Designing a minibinder against FliT

The target is the flagellar protein FliT from Pseudomonadota: MDPTLPLYEAMHHLSSEMLVAARANDWDQFCLLEREAAELRDRLVRYEMPAASPASLDEGGRARKVALIQQILAEDREIRSHTDPWLEHVRALLAGNSRQRAINNAYGLRSG

The starting binder is: DDDDDDEEAIIIIILAILYYSSSLSTVKEINKELKEFLKEVEDEDDEEEKKELKKLIKPTDKFIESLEGNIEILERHLKELIDDDDDD

Folding the sequences together gives this model.
Amino acid sequence: MDPTLPLYEAMHHLSSEMLVAARANDWDQFCLLEREAAELRDRLVRYEMPAASPASLDEGGRARKVALIQQILAEDREIRSHTDPWLEHVRALLAGNSRQRAINNAYGLRSG
Amino acid sequence: DDDDDDEEAIIIIILAILYYSSSLSTVKEINKELKEFLKEVEDEDDEEEKKELKKLIKPTDKFIESLEGNIEILERHLKELIDDDDDD
């Protein structure tokens, strides 16, 4: 039995909760959930497969990991459908503020 | 059937890594611009503007962390799939 499967299942659950937060534009909640997701990812990264693994791994366990990864990827695509418009809004704000800063500099507030 | 499933899984993982890497580049650019703007407004002592910028920076920091973490996990999983094929 692969002990990383429960971690992938927990990551999938967190991804679903993060999607709810993204739909609501609740970025405070999104950041709290991401903190939990980062801890799970850190555990996955630090987990090392036993060196004594036989030559054949369980095909069912490998297929289940791929299915979980596909589910997480699909939810991440939906999360991005909410963050992309937000990022475009941020980019527009930056462009407007950059224009205002250029106007201020042109009036000689800063040379150089 | 089994060989087709492994090859399809490898392709899906590679495409996901490419997708995440493209998204990461975009978010990193916006994150960098936000941080540079925060440094510019430090001279103006506008606490409301600084507070609003930090509210924008915080989610972009976390989104970068998520994308980098997902890429690392996918690359590790891909290595596991490729290493199993090498035993032939």

All structures and binding effects described here are computed predictions, not measurements.

Q: The binder's Val27 grazes target Leu87, and its Glu80 grazes target Lys65. What do the changes V27F and E80Q do?

A: They are expected to hurt, so the starting design remains the incumbent. Phe27 packs against target Leu87, and Gln80 hydrogen-bonds to the backbone of target Glu48. These added contacts do not explain the setback.

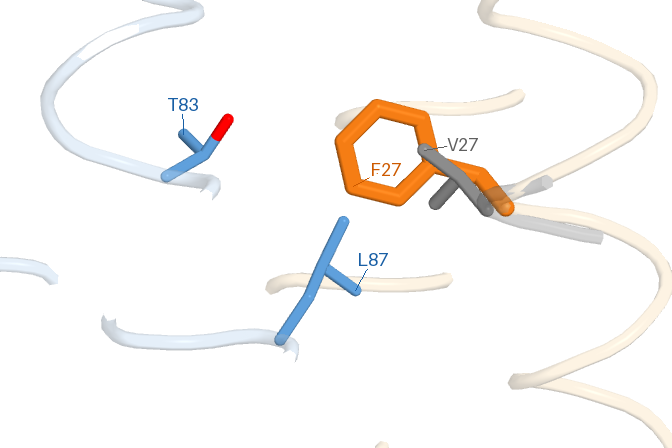
V27F near target Thr83 and Leu87, with the old side chain gray, the new one orange and target residues blue. Throughout, dashed lines are the polar contacts of just the one model drawn; the text follows the consensus of the predictions, so the two can differ.

Q: Binder Phe63 rests on target Phe30 and Thr83, while binder Leu74 brushes target Ile69. What follows from F63A and L74A?

A: This candidate is expected to hurt badly and is dropped. It cannot be placed on the target with confidence. Removing the aromatic ring probably leaves a hydrophobic gap, though Leu74 may matter too.

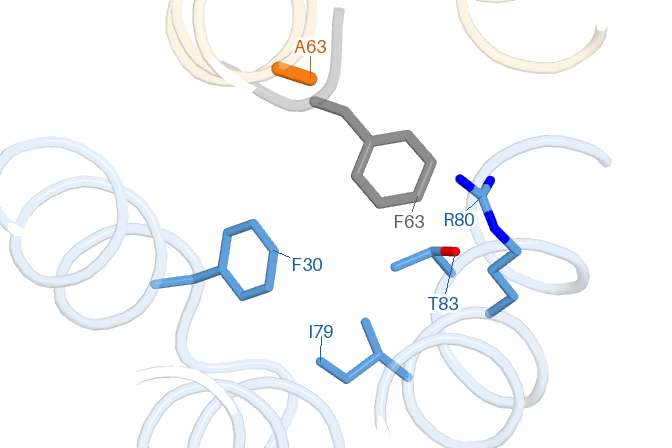
F63A laid onto the earlier design's pose, with target Phe30, Ile79, Arg80 and Thr83.

Q: Binder Pro59 sits against target Trp27, Cys31 and Trp86, and binder Asp84 forms a salt bridge with target Arg62. How do P59W and D84V fare?

A: The pair is expected to hurt, and the incumbent stays. Trp59 finds only proline's partners, Val84 gives up the salt bridge, and binder Ser66 loses its backbone hydrogen bond to target Glu34. Tryptophan's bulk may be disturbing the fit.

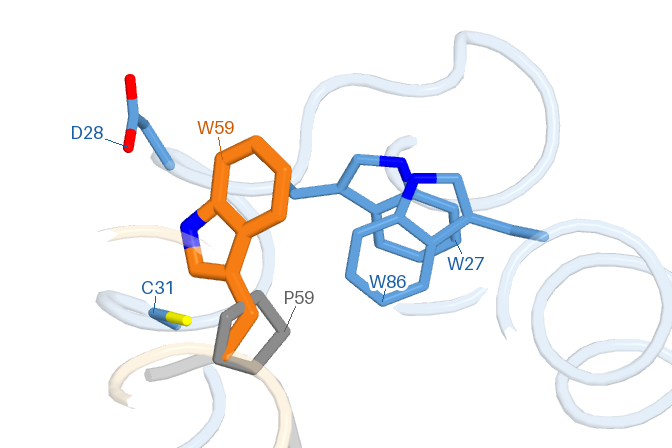
P59W among target Trp27, Asp28, Cys31 and Trp86.

Q: Binder Glu65 and Asn70 lie lightly against target Arg41, and binder Arg76 hydrogen-bonds to the target backbone at Leu44, Val45 and Tyr47. What about E65Q, N70F and R76E?

A: Expected to hurt, these changes are discarded. Phe70 packs against target Met11 and Arg41, but Gln65 and Glu76 hold no lasting contact. The binder shifts and Leu56 leaves target Trp86, perhaps because the new ring needs room.

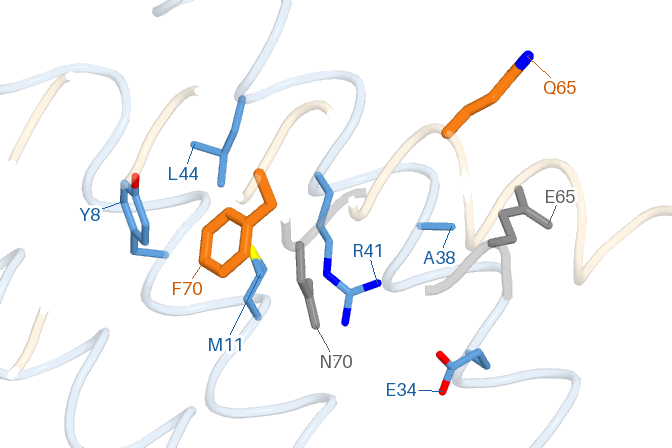
N70F and E65Q near target Met11, Glu34, Ala38 and Arg41.

Q: Beside the backbone-bonded Arg76, binder His77 leans on target Lys65 and Ile69. What happens with R76I and H77L?

A: They are expected to help, and this candidate becomes the incumbent. Ile76 packs against target Val45 and Glu48, and Leu77 against target Ile69. This stretch of the target apparently rewards nonpolar packing enough to offset the lost hydrogen bonds.

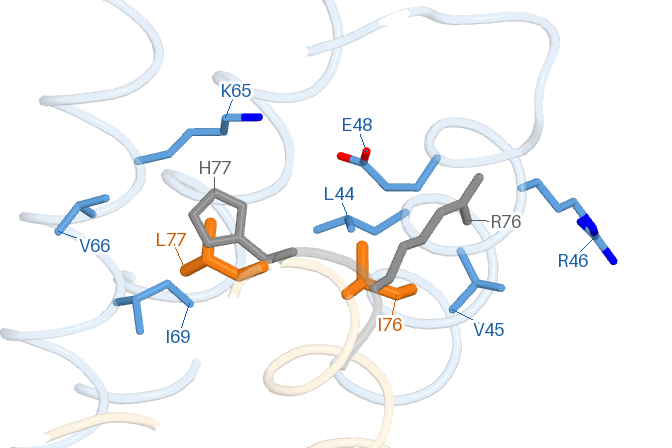
R76I and H77L near target Val45, Glu48, Lys65 and Ile69.

Q: Binder Lys62 touches target Cys31, and binder Ile73 lies on target Arg41 and Leu44. Where do K62R and I73L lead?

A: To a new incumbent, since together they are expected to help. Arg62 keeps target Cys31, reaches Arg35 and forms a salt bridge with Glu34. Leu73 settles against target Met11, Ile69 and Ile72, while binder Asn70 gains a hydrogen bond to target Asp76. Both charge pairing and a more hydrophobic seat could contribute.

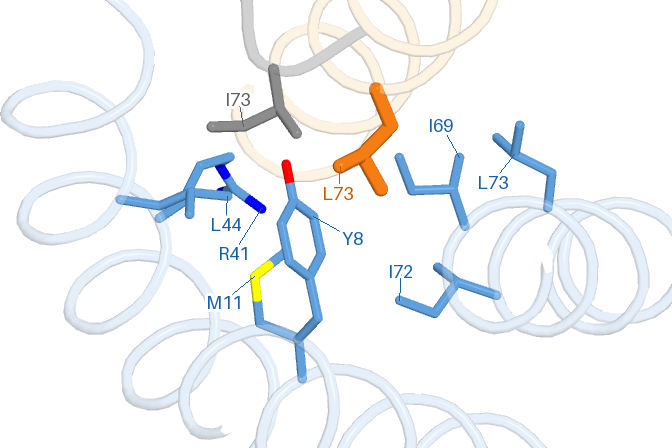
I73L among target Met11, Arg41, Leu44, Ile69 and Ile72.

Q: Binder Glu29 skims target Arg91, and binder Glu65 has a backbone hydrogen bond with target Arg41. Do E29A and E65D matter?

A: Little difference is expected, and the incumbent stands. Ala29 has no stable contact. Asp65 forms a salt bridge with target Arg41 but also approaches the negative Glu34, so attraction and repulsion may cancel.

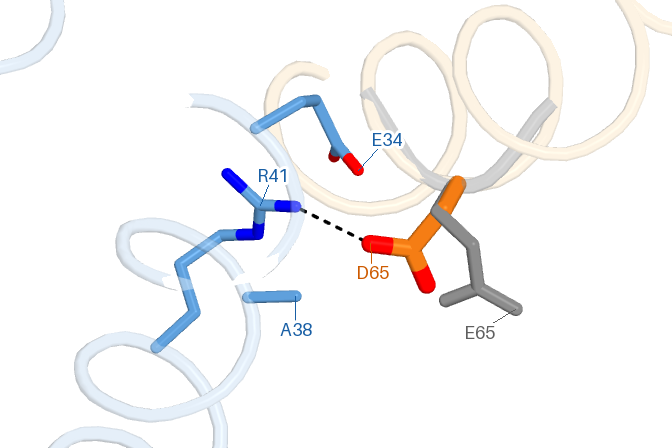
E65D beside target Glu34, Ala38 and Arg41.

Q: Binder Glu29 again skims target Arg91, binder Leu34 covers target Val90 and Leu94, and binder Arg62 pairs with target Glu34. What comes of E29D, L34V and R62I?

A: The trio is expected to hurt and is set aside. Asp29 stays marginal, the shorter Val34 scarcely reaches leucine's partners, and Ile62 keeps some packing but cannot form the salt bridge. Either loss could be responsible.

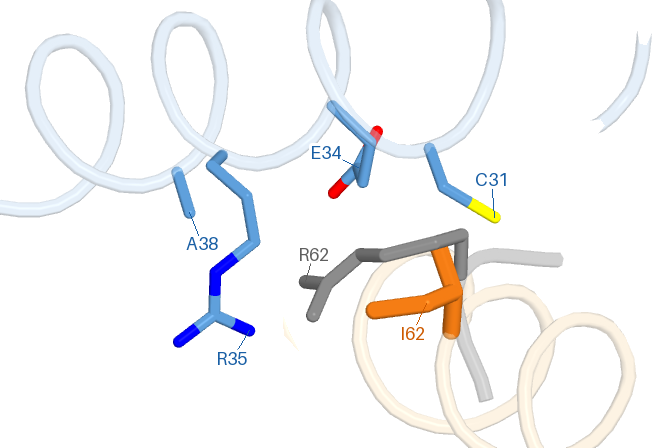
R62I near target Cys31, Glu34, Arg35 and Ala38.

Q: Binder Glu33 touches target Leu94, binder Glu40 grazes target Arg101, and binder Phe63 now nestles among target Trp27, Phe30, Thr83, Trp86 and Leu87. How does E33T, E40Y and F63W compare?

A: It is expected to hurt severely, so the incumbent holds. Thr33 retains target Leu94, and Tyr40 just reaches target Asn105. Trp63 keeps the same neighbours, but binder Arg62 loses its salt bridge and binder Asn70 its bond to target Asp76. The larger ring may overfill the pocket, although it is not tested alone.

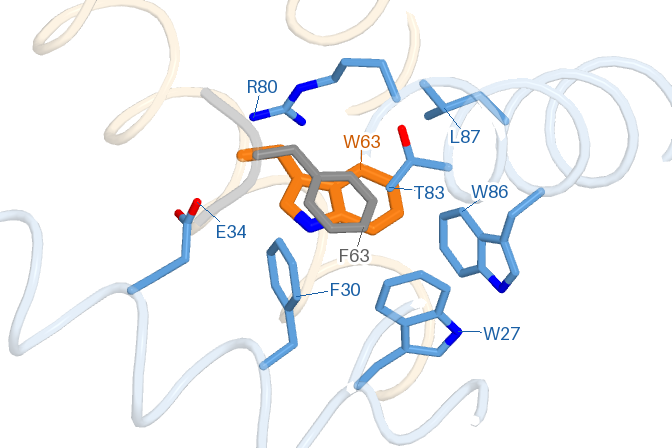
F63W among target Trp27, Phe30, Thr83, Trp86 and Leu87.

Q: Binder Pro59 meets target Trp27, Cys31 and Trp86, binder Glu65 has its backbone bond with target Arg41, and binder Ser66 hydrogen-bonds with target Glu34 and Arg80. What do P59I, E65S and S66F bring?

A: They are expected to help, and all are carried forward. Ile59 keeps proline's partners, and the uncharged Ser65 hydrogen-bonds to both target Glu34 and Arg41. Phe66 spreads across target Met18, Phe30, Glu34, Asp76, Ile79 and Arg80. Filling space that serine left empty is a plausible reason, though the credit cannot be divided.

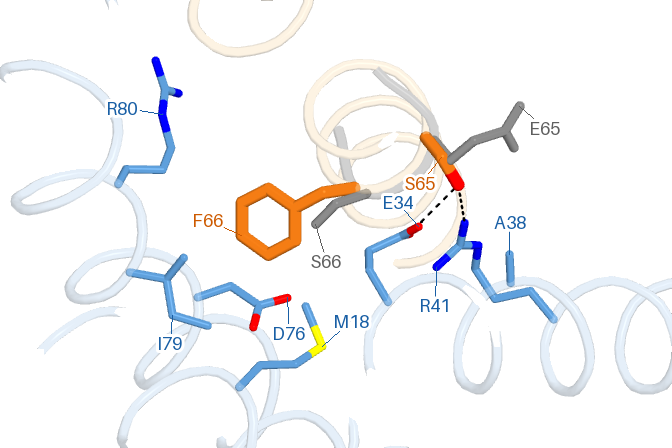
S66F and E65S near target Met18, Glu34, Arg41, Asp76, Ile79 and Arg80.

Q: Binder Val27 now packs against target Leu87, and binder Leu56 against target Trp86. What is the effect of V27T and L56Y?

A: The expected effect is roughly neutral, and neither is kept. Thr27, shaped much like valine, holds target Leu87. Tyr56 adds target Val90, apparently to little benefit.

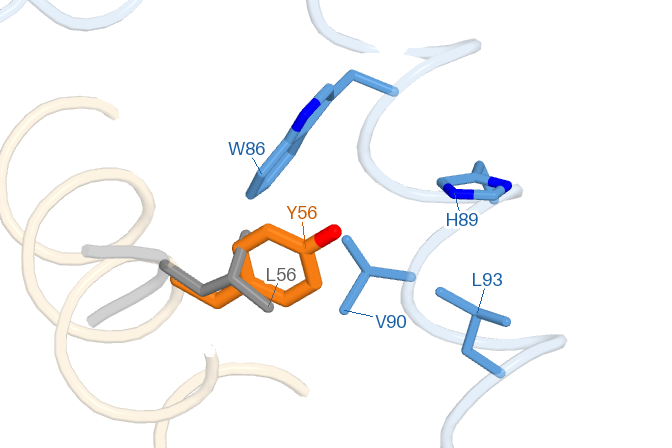
L56Y beside target Trp86, His89, Val90 and Leu93.

Q: Binder Thr26 brushes target Arg91, binder Phe37 lies along target Asn97 and Arg101, and binder Ile59 meets target Trp27, Cys31 and Trp86. What about T26Q, F37L and I59W?

A: This combination is expected to hurt and is not adopted. Gln26 remains peripheral, and Leu37 loses target Arg101. Trp59 hydrogen-bonds to target Asp28, but binder Lys55 loses its salt bridge to that residue. Tryptophan may again be too large, or the missing ring at 37 may be the cost.

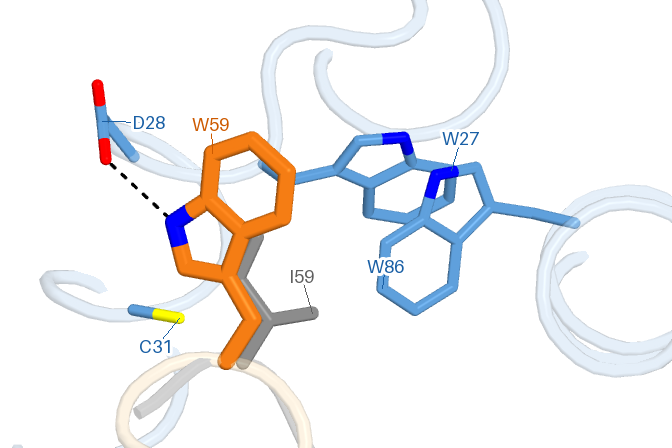
I59W among target Trp27, Asp28, Cys31 and Trp86.

Q: Binder Glu72 pairs with target Arg41, binder Leu73 fits against target Met11, Ile69, Ile72 and Leu73, and binder Leu77 against target Val66 and Ile69. How do E72A, L73F and L77I turn out?

A: They are expected to hurt greatly, leaving the incumbent in place. Ala72 forfeits the salt bridge, Phe73 trades target Ile69 and Leu73 for Tyr8 and Leu44, and Ile77 loses target Val66. Side-chain shape seems to matter here as well as hydrophobicity.

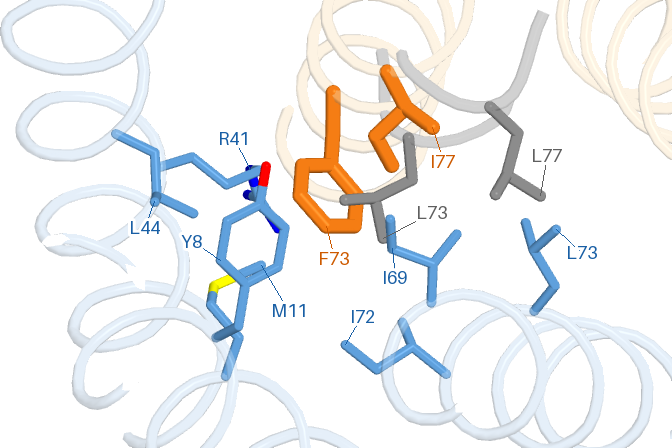
L73F and L77I near target Tyr8, Met11, Leu44, Ile69 and Ile72.

Q: With binder Thr26 at the edge of target Arg91 and binder Leu56 on target Trp86, what do T26N and L56Y do?

A: No real change is expected, and the incumbent continues. Asn26 hydrogen-bonds to target Arg91, and Tyr56 extends to target Val90 and Leu93. Such contacts at the rim may merely replace interactions with water.

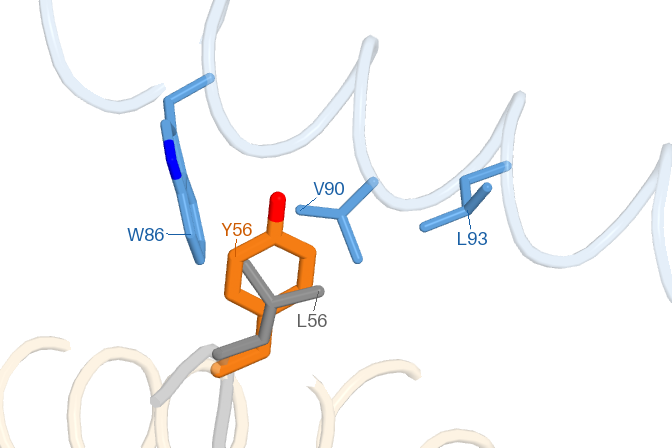
L56Y beside target Trp86, Val90 and Leu93.

Q: Binder Glu33 grazes target Leu94, binder Leu67 rests on target Arg80, and binder Leu73 occupies its hydrophobic seat by target Ile69 and Ile72. What results from E33K, L67I and L73I?

A: The candidate is expected to hurt and is passed over. Lys33 stays marginal, and Ile67 slips off target Arg80. Ile73 returns toward target Arg41 and Leu44, suggesting that branching close to the backbone suits this seat less well.

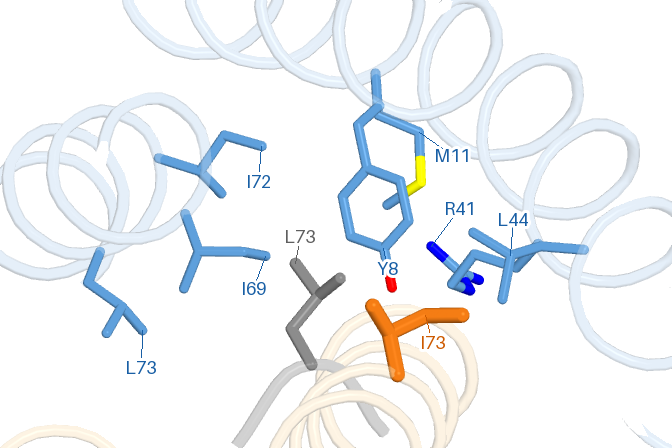
L73I among target Tyr8, Met11, Arg41, Leu44, Ile69 and Ile72.

Q: Binder Thr26 skims target Arg91, and binder Asp84 pairs with target Arg62. What happens with T26N and D84M?

A: They are expected to leave binding about the same and are not retained. Asn26 again bonds to target Arg91, while Met84 only brushes target Arg62 and Val66. The lost salt bridge seems dispensable, unless the new bond compensates.

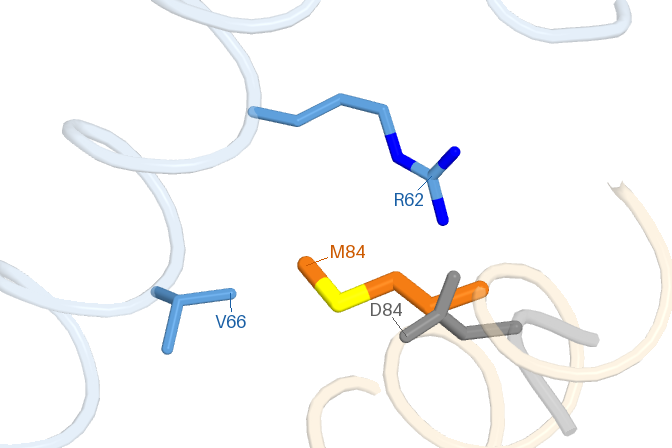
D84M near target Arg62 and Val66.

The best design carries P59I, K62R, E65S, S66F, I73L, R76I and H77L. It has a confidently modelled interface and is predicted to bind far better than the start.

Its sequence is: DDDDDDEEAIIIIILAILYYSSSLSTVKEINKELKEFLKEVEDEDDEEEKKELKKLIKITDRFISFLEGNIELLEILLKELIDDDDDD

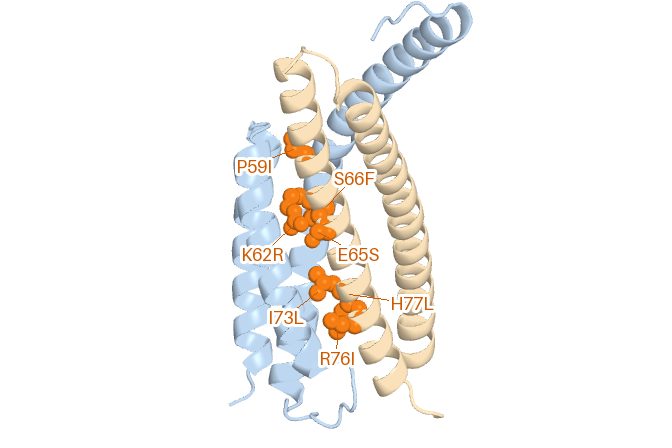
The final complex, with the target pale blue, the binder pale orange and side chains that differ from the start as orange spheres.

The predictions favor well-fitted hydrophobic side chains along the binder's second helix. Phe63 and Phe66 cover the surface around target Phe30, with Ile59 against target Trp27 and Trp86. Leu73 suits the patch at target Met11, Ile69 and Ile72, supported by Ile76 and Leu77. On the first helix, the favored design keeps Leu34 against target Val90 and Leu94, and Phe37 along target Arg101.

Around this core, the predictions favor complementary polar groups: binder Arg62 for target Glu34, binder Glu72 for target Arg41, a neutral Ser65 between those target residues, and binder Asn70 for target Asp76. They disfavor candidates with alanine or tryptophan at binder position 63, tryptophan at 59, or phenylalanine or isoleucine at 73, though each was tried alongside other changes. Extra contacts from binder positions 26 and 56 are expected to add little.